The target was a prolyl hydroxylase family protein from an unclassified Bradyrhizobium.

Target sequence, possibly a single domain of the protein: MEKVGQPLVAQKLVSIFSGAARPRIPFSVNEVAKGTDIYHFPFFSPMLADEIAQVVENAPYEPSLTSSGGGRDHRRSHGFFMHEISRALVESFISYASEPLDYAVRHAWQWTFSNIADVSLLRYEPGEFYLRHIDAADSELCAIRQVSFVIYLSDDCLGGNTFFPRQKVSIVPKKGWAVIFPSGITHPHEAQSIISGVKYVIVGWLFRAA

Starting minibinder: MRILKFSGNAKDLRGKEIEEVLIKKIEELLKKNPKADGIEILVASDDDEIDVVIYLLINGKRKIAVYKEFPRD

Co-folded model of the target and the binder:
């Protein structure tokens, strides 16, 4: 069940992710506050993030679902999974993202992954949000998720912080930056409501297959 | 079926409302997933909330997850 325009969006994104050699991001992968297990670091340049956001502005978003299946009092956002658009799209993103993500998790936790799953684009418009949840139980079938990543494609919205109540950490969207954190019960979090503007993010999950 | 793992403070699960909700949810999950061969229950809490995740194992692996949050009594 794909929307009109999916092949064009996919072709443009594949071109972006497969583009000419891009610098490996030389980063320090910084814990946002000591002991939180939440790490924040540059991922895309601001120009690349803008390019991606422009392409996905007209993408075939659909209403996002919650673990309870359609609970709009708990979650209101729009999105699409890259794999639902095309295999080439998700493969091109994974090819681009694996090395910087591998670097980040090795520096944060001396950990590695074998898979990146459920990569999606999310759009949050004014009044949209996602209340307290854990990603490893976002739906009943999400149990394999071990590390979450959020990559912010825009930062000109008011509101829209990623808030971690147990860590008492609020991540303000920063264009081109990624945040990574454990997907399980230690890191419940929410996407706070957008007051004005539009927030675009890429989200996905890392796990180690048995 | 048996519980294979419990993590957290069992005192946080005491309370008629929490116990009733969790028991009903476990029963629902097992009915929906007859191939389940294990269960893990993880609990985390702070001053405001008790978070519980239930994992059902199929062939020894986490395949089904359900999350519930409860306000502190």
């Amino acid at each position: 069940m794909e929307k009109v325009g999916q092949p064009l969006v996919a072709q443009k994104l594949v071109s972006i992710f497969s583009g000419a050699a891009r610098p490996r991001i030389p980063f320090s992968v910084n814990e946002v506050a000591k002991g939180t297990d939440i790490y924040h670091f540059p991922f895309f340049s601001p120009m690349l993030a803008d390019e991606i956001a422009q392409v996905v502005e007209n993408a075939p978003y659909e209403p996002s679902l919650t673990s309870s299946g359609g609970g709009r009092d708990h979650r209101r956002s729009h999105g699409f999974f890259m794999h639902e658009i095309s295999r080439a799209l998700v493969e091109s993103f994974i090819s681009y993202a694996s090395e910087p993500l591998d670097y980040a998790v090795r520096h944060a936790w001396q950990w590695t992954f074998s898979n990146i799953a459920d990569v999606s684009l999310l759009r949050y418009e004014p009044g949209e949000f996602y209340l307290r949840h854990i990603d490893a139980a976002d739906s009943e079938l999400c149990a394999i998720r071990q590390v979450s990543f959020v990559i912010y494609l825009s930062d000109d919205c008011l509101g829209g912080n990623t808030f971690f109540p147990r860590q008492k950490v609020s991540i303000v969207p920063k264009k081109g930056w990624a945040v990574i954190f454990p997907s399980g019960i230690t890191h419940p979090h929410e996407a706070q409501s957008i007051i004005s503007g539009v927030k675009y993010v890429i989200v996905g999950w890392l796990f180690r297959a048995a | 079926m048996r519980i294979l793992k419990f993590s957290g403070n069992a005192k946080d699960l005491r309370g008629k409302e929490i116990e009733e909700v969790l028991i009903k949810k476990i029963e629902e999950l097992l009915k929906k997933n007859p191939k389940a061969d294990g269960i893990e229950i993880l609990v985390a809490s702070d001053d405001d909330e008790i978070d519980v995740v239930i994992y059902l194992l199929i062939n020894g692996k986490r395949k089904i997850a359900v999350y519930k949050e409860f306000p502190r009594d």

All structures and binding outcomes here were predicted from modeled complexes, and none was measured.

The first candidate gave the binder arginine in place of Val52, glutamine in place of Arg62 and serine in place of Glu69. Following these mutations, the complex showed severely impaired predicted binding, and the starting design remained the baseline. Val52 had only grazed the target's Ile185, as had Arg62 the target's Ala143 and Ile144. Glu69, on the binder's fourth strand, had formed a salt bridge with the target's Arg132, which neutral serine cannot do. That loss may have mattered, but the variant had no reliable pose to inspect.

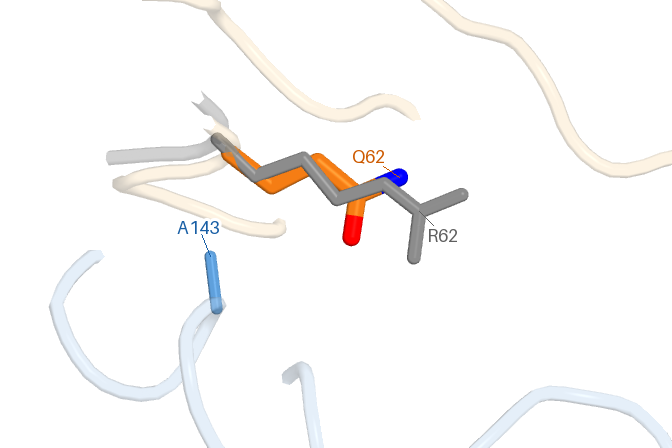
Glutamine in place of Arg62, overlaid on the baseline pose near target Ala143, with the old side chain gray, the new one orange and target residues blue. The close-ups each come from a single predicted structure, whose polar contacts are dashed; some don't hold up in repeat predictions, and the text doesn't count them.

The variant with threonine in place of Val53 and tyrosine in place of Glu69 behaved in the model as a badly compromised binder, with no dependable placement. Val53, on the third strand, had rested against the target's Ile134 and Ile185. Threonine has a similar shape but would bring a hydroxyl into that greasy patch, while tyrosine removed the charge facing the target's Arg132. Either could have been responsible.

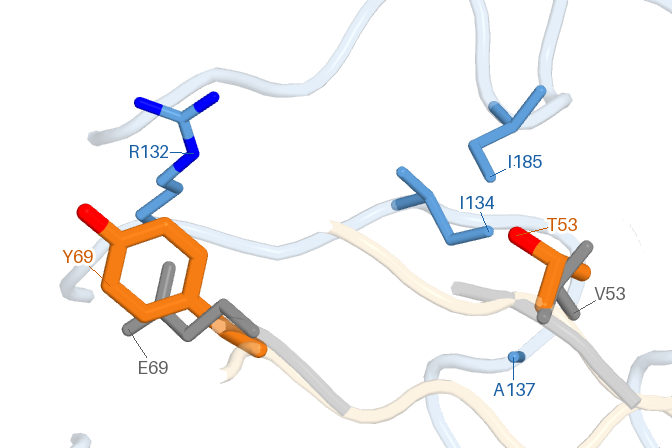
Threonine in place of Val53 and tyrosine in place of Glu69, overlaid on the baseline pose with target Arg132, Ile134, Ala137 and Ile185.

In the variant with aspartate in place of Ala44 and arginine in place of Ile64, the predicted interaction was preserved. On the second strand, Asp44 kept alanine's backbone hydrogen bond to the target's Arg166 and its contact with Ile185, and added packing and a salt bridge with Arg166. Arg64 lay against the target's Glu140, as isoleucine had, and also reached Leu141. The extra contacts brought no clear gain, so the baseline stood.

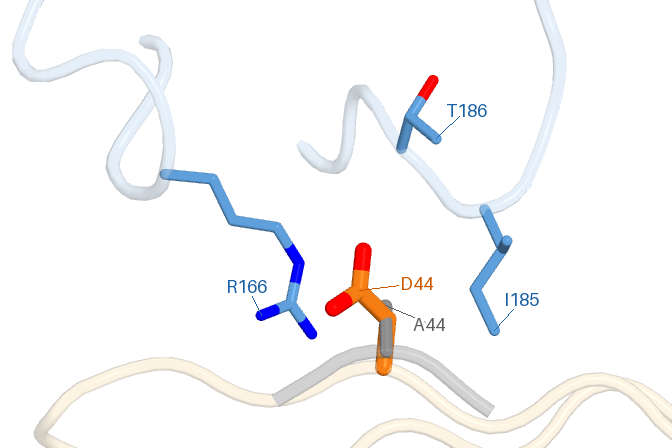
Aspartate in place of Ala44, with target Arg166, Ile185 and Thr186.

Next came tyrosine in place of Ala44 and lysine in place of Arg62. Against the baseline, this variant was predicted to bind far more weakly and could not be placed with confidence. Lysine conserved the charge at a marginal contact, so suspicion fell on the large ring, introduced where alanine had sat close to the target's Arg166 and Ile185.

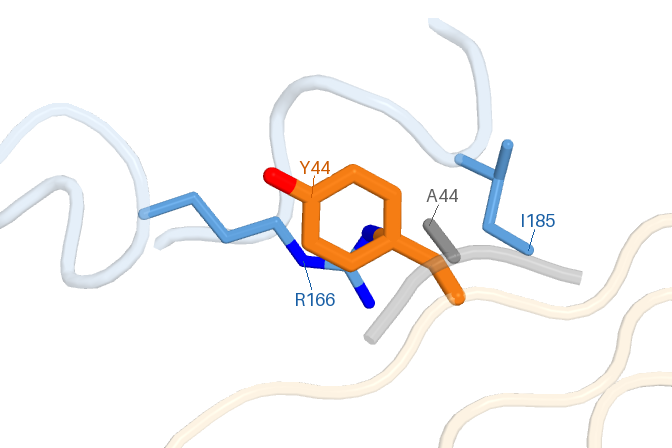
Tyrosine in place of Ala44, with target Arg166 and Ile185.

With proline in place of Asp51, the modeled interaction suffered greatly, and no convincing pose emerged. From the third strand, Asp51 had formed salt bridges with the target's Arg132 and Arg166 and touched Ile185. Proline lacks both the charge and the backbone amide hydrogen used in strand pairing, so it may have damaged the interface and the binder's sheet together.

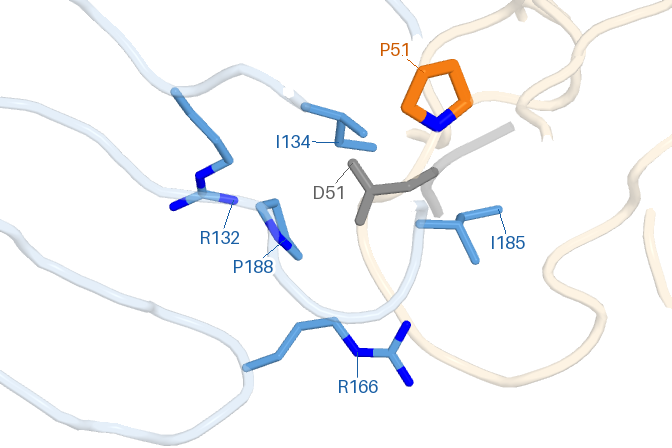
Proline in place of Asp51, with target Arg132, Ile134, Arg166, Ile185 and Pro188.

For tryptophan in place of Ala44, the prediction was much weaker binding, without a trustworthy pose. This mutation came alone and echoed the tyrosine result. The space beside the target's Arg166 and Ile185 had accepted alanine and aspartate but apparently could not hold a bulky aromatic ring.

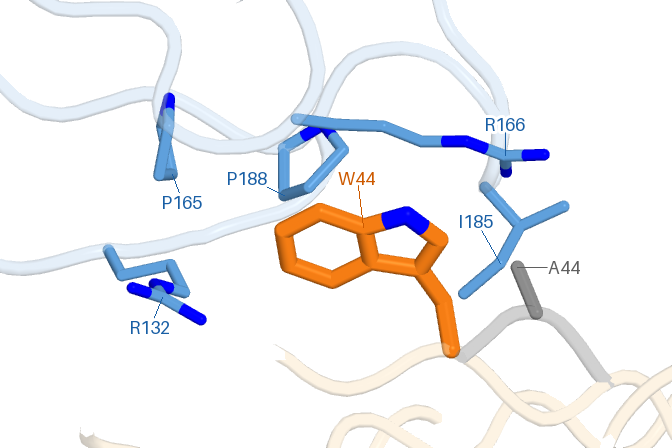
Tryptophan in place of Ala44, with target Arg132, Pro165, Arg166, Ile185 and Pro188.

Following the introduction of tyrosine in place of Asn33, the complex showed improved predicted binding. Asn33, in the loop after the binder's helix, had made no lasting contact. Tyrosine hydrogen-bonded to the target's Glu140, already the salt-bridge partner of the binder's Lys32. Its greater reach probably let it deliver a donor to that carboxylate, and Tyr33 entered the baseline.

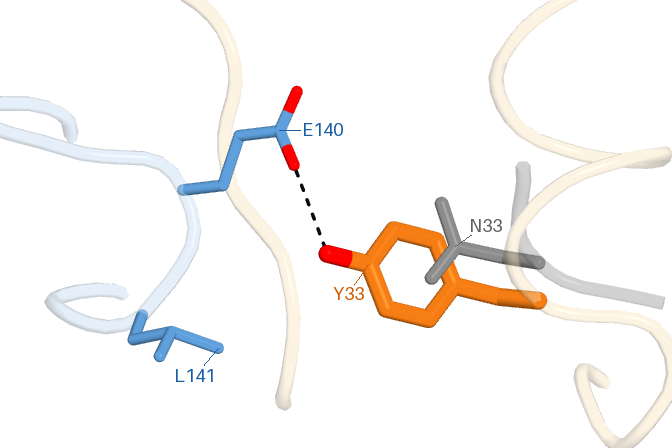
Tyrosine in place of Asn33, with target Glu140 and Leu141.

The variant with histidine in place of Tyr33 and glutamate in place of Asp46 behaved as a far poorer binder in the model, and its position was uncertain. The shorter histidine may have missed the target's Glu140. Asp46, in a binder loop, had paired with the target's Arg132 and leaned on Arg166, and glutamate would carry the same charge farther out. Since the starting design had docked without Tyr33, the longer acid was a plausible, though unproven, culprit.

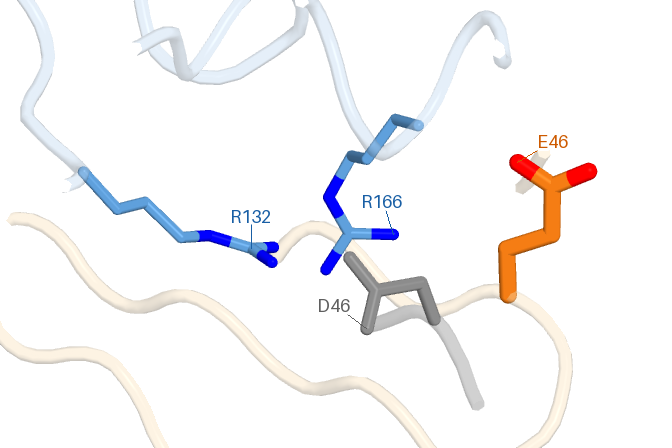
Glutamate in place of Asp46, with target Arg132 and Arg166.

In the variant with glutamine in place of Leu42 and tyrosine in place of Glu49, the predicted interaction was strengthened, and both mutations were carried forward. The partners stayed the same: position 42, on the second strand, met the target's Ile185, and position 49, on the third, met Arg132. Glu49 had touched that arginine without forming a salt bridge, and an aromatic face may have suited the flat guanidinium group better. Neither mutation was tested alone, however.

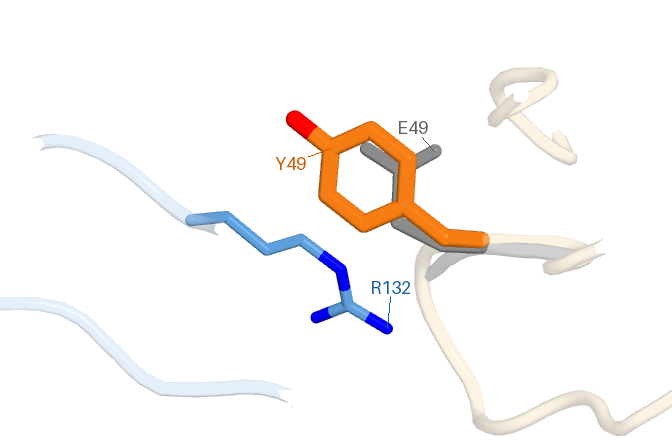
Tyrosine in place of Glu49, with target Arg132.

Another candidate combined tryptophan in place of Asp46, leucine in place of Val66 and histidine in place of Tyr67. Compared with the baseline, it was expected to bind much more weakly, and it found no settled pose. Tryptophan removed an acid beside the target's Arg132 and Arg166. On the fourth strand, Val66 had touched the target's Glu140, while Tyr67 had covered His133 and Ile134 and hydrogen-bonded to Arg132. Lost charge, added bulk and a smaller ring at position 67 could all have contributed.

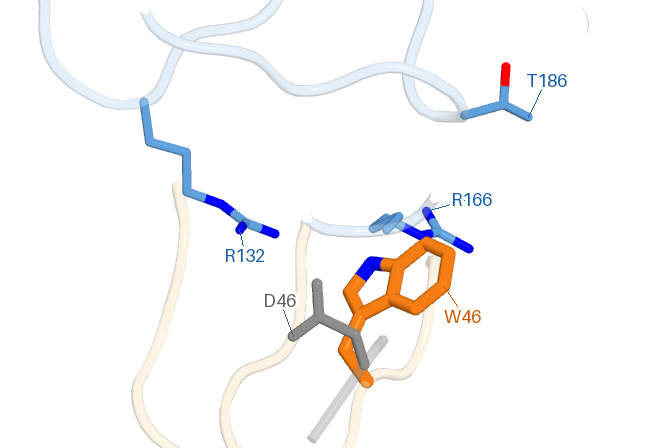
Tryptophan in place of Asp46, overlaid on the baseline pose with target Arg132, Arg166 and Thr186.

With histidine in place of Tyr49 and valine in place of Lys61, the modeled interaction was essentially unaffected, and neither was kept. His49 still lay against the target's Arg132 and added a hydrogen bond to it, while the binder's Asp46 lost its packing against Arg166. Position 61 made no persistent contact in either form. Position 49 therefore seemed to accept either ring.

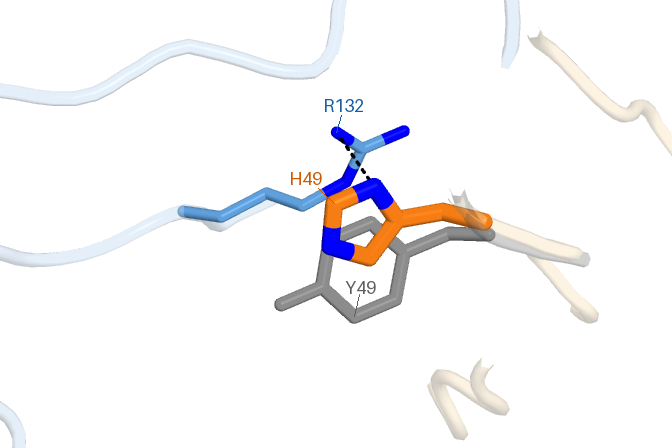
Histidine in place of Tyr49, with target Arg132.

For glutamate in place of Asp51 and leucine in place of Glu69, the forecast was a steep fall in binding. Glu51 bridged to the target's Arg132 and now Arg166 too, but traded contact with Ile185 for Pro188. Leu69 gave up the salt bridge to Arg132 and found no replacement. The binder's Tyr49 and Tyr67 also lost their hold on Arg132, and Asp46 its packing on Arg166. The pair seemed to unsettle the whole network around these arginines, outweighing the added salt bridge.

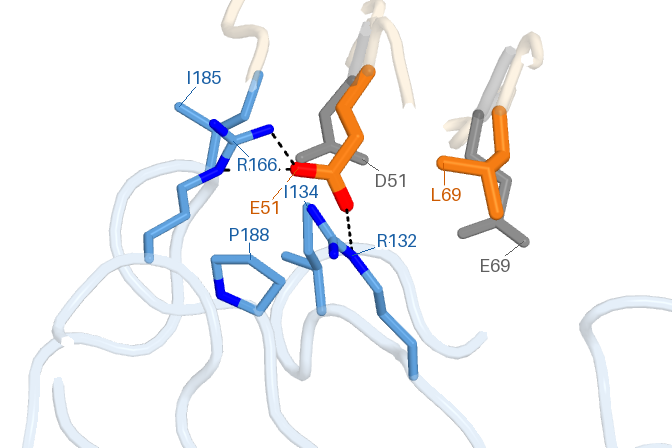
Glutamate in place of Asp51 and leucine in place of Glu69, with target Arg132, Ile134, Arg166, Ile185 and Pro188.

Following a switch to asparagine in place of Ala44, phenylalanine in place of Tyr49 and glutamate in place of Tyr55, predicted binding was heavily impaired, leaving no credible pose. These binder positions had touched the target's Ile185, Arg132 and Ala143, respectively. Asparagine is about as large as the tolerated aspartate, and phenylalanine kept a ring, so size explained little there. Exchanging Tyr55 for a charge beside nonpolar Ala143 may have hurt, though it was not isolated.

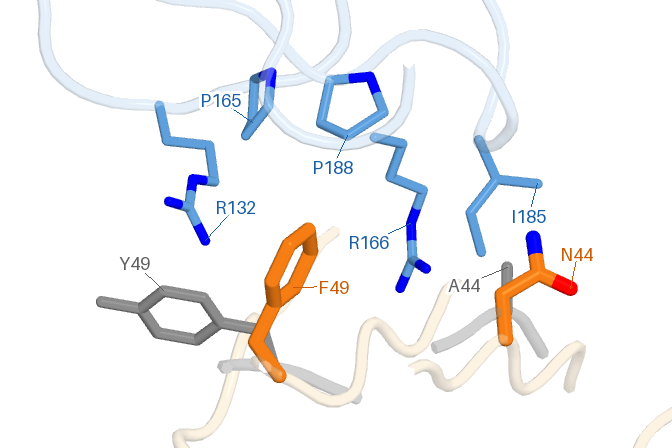
Phenylalanine in place of Tyr49 and asparagine in place of Ala44, with target Arg132, Pro165, Arg166, Ile185 and Pro188.

The variant with leucine in place of Val52, valine in place of Ile64 and tryptophan in place of Tyr67 behaved as an improved binder in the model and became the baseline. Leu52 still only brushed the target's Ile185, and Val64 still met Glu140. Trp67 gave up tyrosine's hydrogen bond to Arg132 but stayed on His133 and Ile134, where a broader ring may have buried more surface. Elsewhere, the binder's Asp47 gained a salt bridge with the target's Lys168 and Asp51 came against Ile134, while Val66 left Glu140. The gain could be credited only to the mutations as a set.

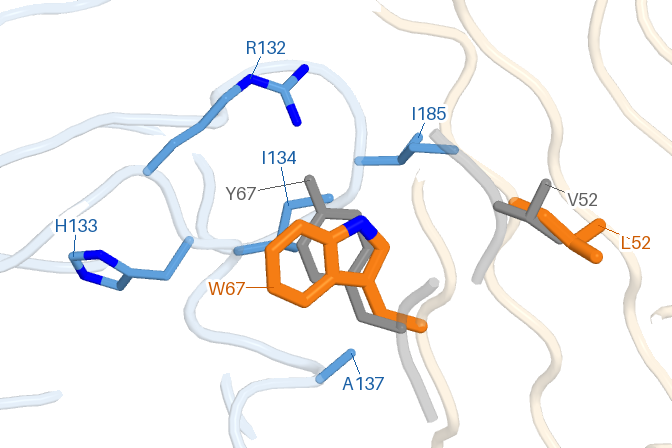
Tryptophan in place of Tyr67 and leucine in place of Val52, with target Arg132, His133, Ile134, Ala137 and Ile185.

In the variant with lysine in place of Asp46 and phenylalanine in place of Arg62, the predicted interaction was drastically weakened, and the pose was unresolved. Asp46 had been pairing with the target's Arg132 and Arg166, so lysine probably turned attraction into repulsion. Arg62 had made only glancing contact, but every candidate that changed it had fared badly, so a role for it could not be excluded.

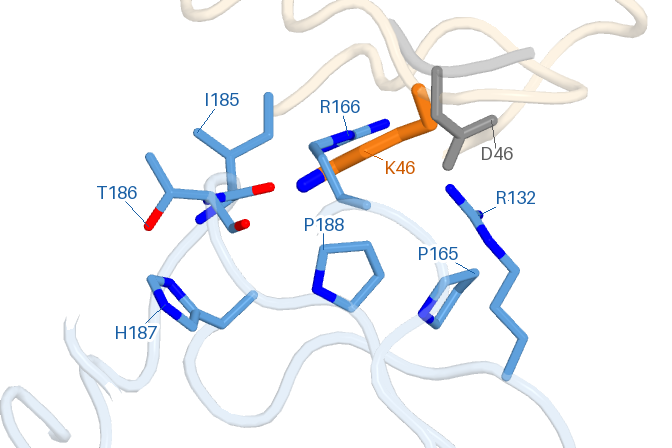
Lysine in place of Asp46, overlaid on the baseline pose with target Arg132, Pro165, Arg166, Ile185, Thr186, His187 and Pro188.

Then came glutamate in place of Asp47 and asparagine in place of Asp51. Relative to the baseline, this variant was predicted to bind more weakly. In its loop, Glu47 kept the salt bridge with the target's Lys168 and added packing there. Asn51 stayed against the target's Ile134 and Ile185 but lost the salt bridges to Arg132 and Arg166, and the binder's Asp46 lost its own to Arg166. Because asparagine nearly matches aspartate in shape, the missing charge was the likeliest cause.

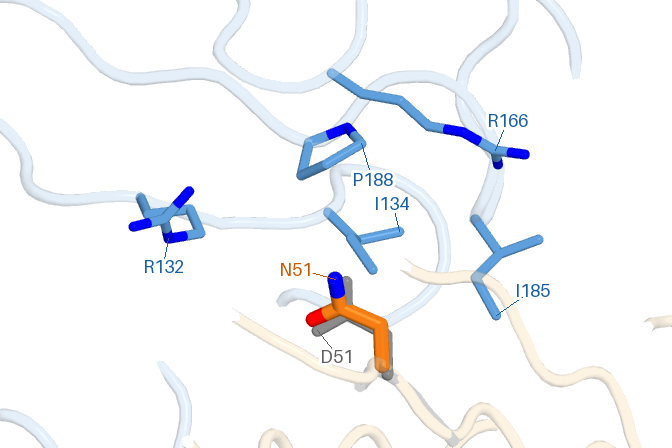
Asparagine in place of Asp51, with target Arg132, Ile134, Arg166, Ile185 and Pro188.

With glutamine in place of Ala44, arginine in place of Tyr55 and alanine in place of Val64, the modeled interaction suffered severely, and no firm pose was found. Glutamine may have crowded the target's Ile185, arginine removed the ring that had rested on Ala143, and alanine offered less surface to Glu140. Their separate effects remained unknown.

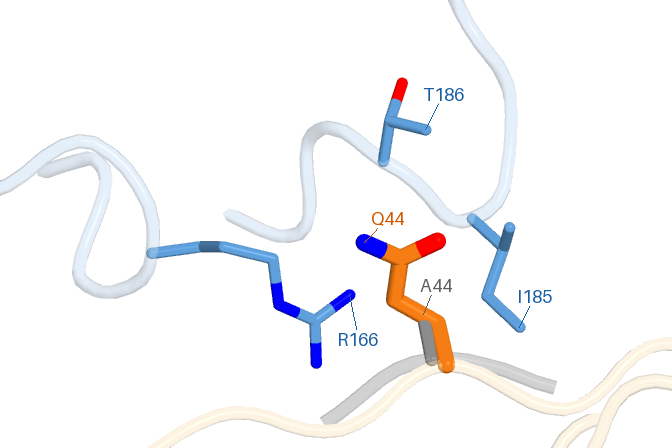
Glutamine in place of Ala44, with target Arg166, Ile185 and Thr186.

The best design overall carried Tyr33, Gln42, Tyr49, Leu52, Val64 and Trp67. It had a confidently modeled interface and was predicted to bind far better than the starting design.

Final sequence: MRILKFSGNAKDLRGKEIEEVLIKKIEELLKKYPKADGIEIQVASDDDYIDLVIYLLINGKRKVAVWKEFPRD

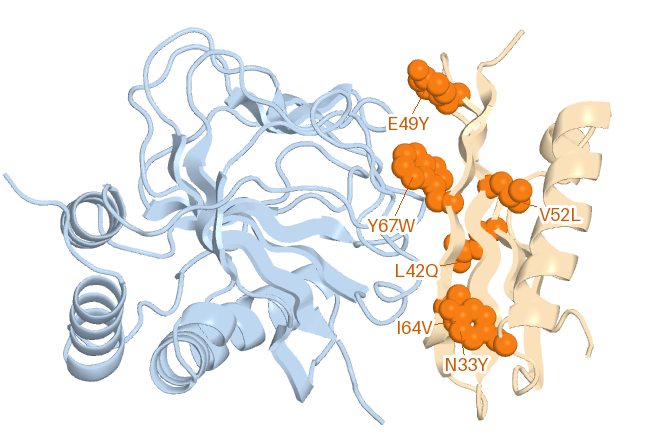
The final complex, with the target pale blue, the binder pale orange and side chains that differ from the start shown as orange spheres.

The predictions favored a binder that met the target's Arg132 and Arg166 with acids: short aspartates at positions 46 and 51, and glutamate at 69, with Asp47 pairing with nearby Lys168. They also favored rings at binder position 49 against Arg132, at 67 over His133 and Ile134, and at 55 on Ala143, with nonpolar Val53 and small Ala44 beside the target's Ile185. The target's Glu140 was well served by the binder's Lys32, Tyr33 and the backbone of Ala65. The changes to avoid were aromatic bulk at position 44, proline at 51, and removing, reversing or lengthening the acids at 46, 51 and 69, although much of that evidence came from combined mutations.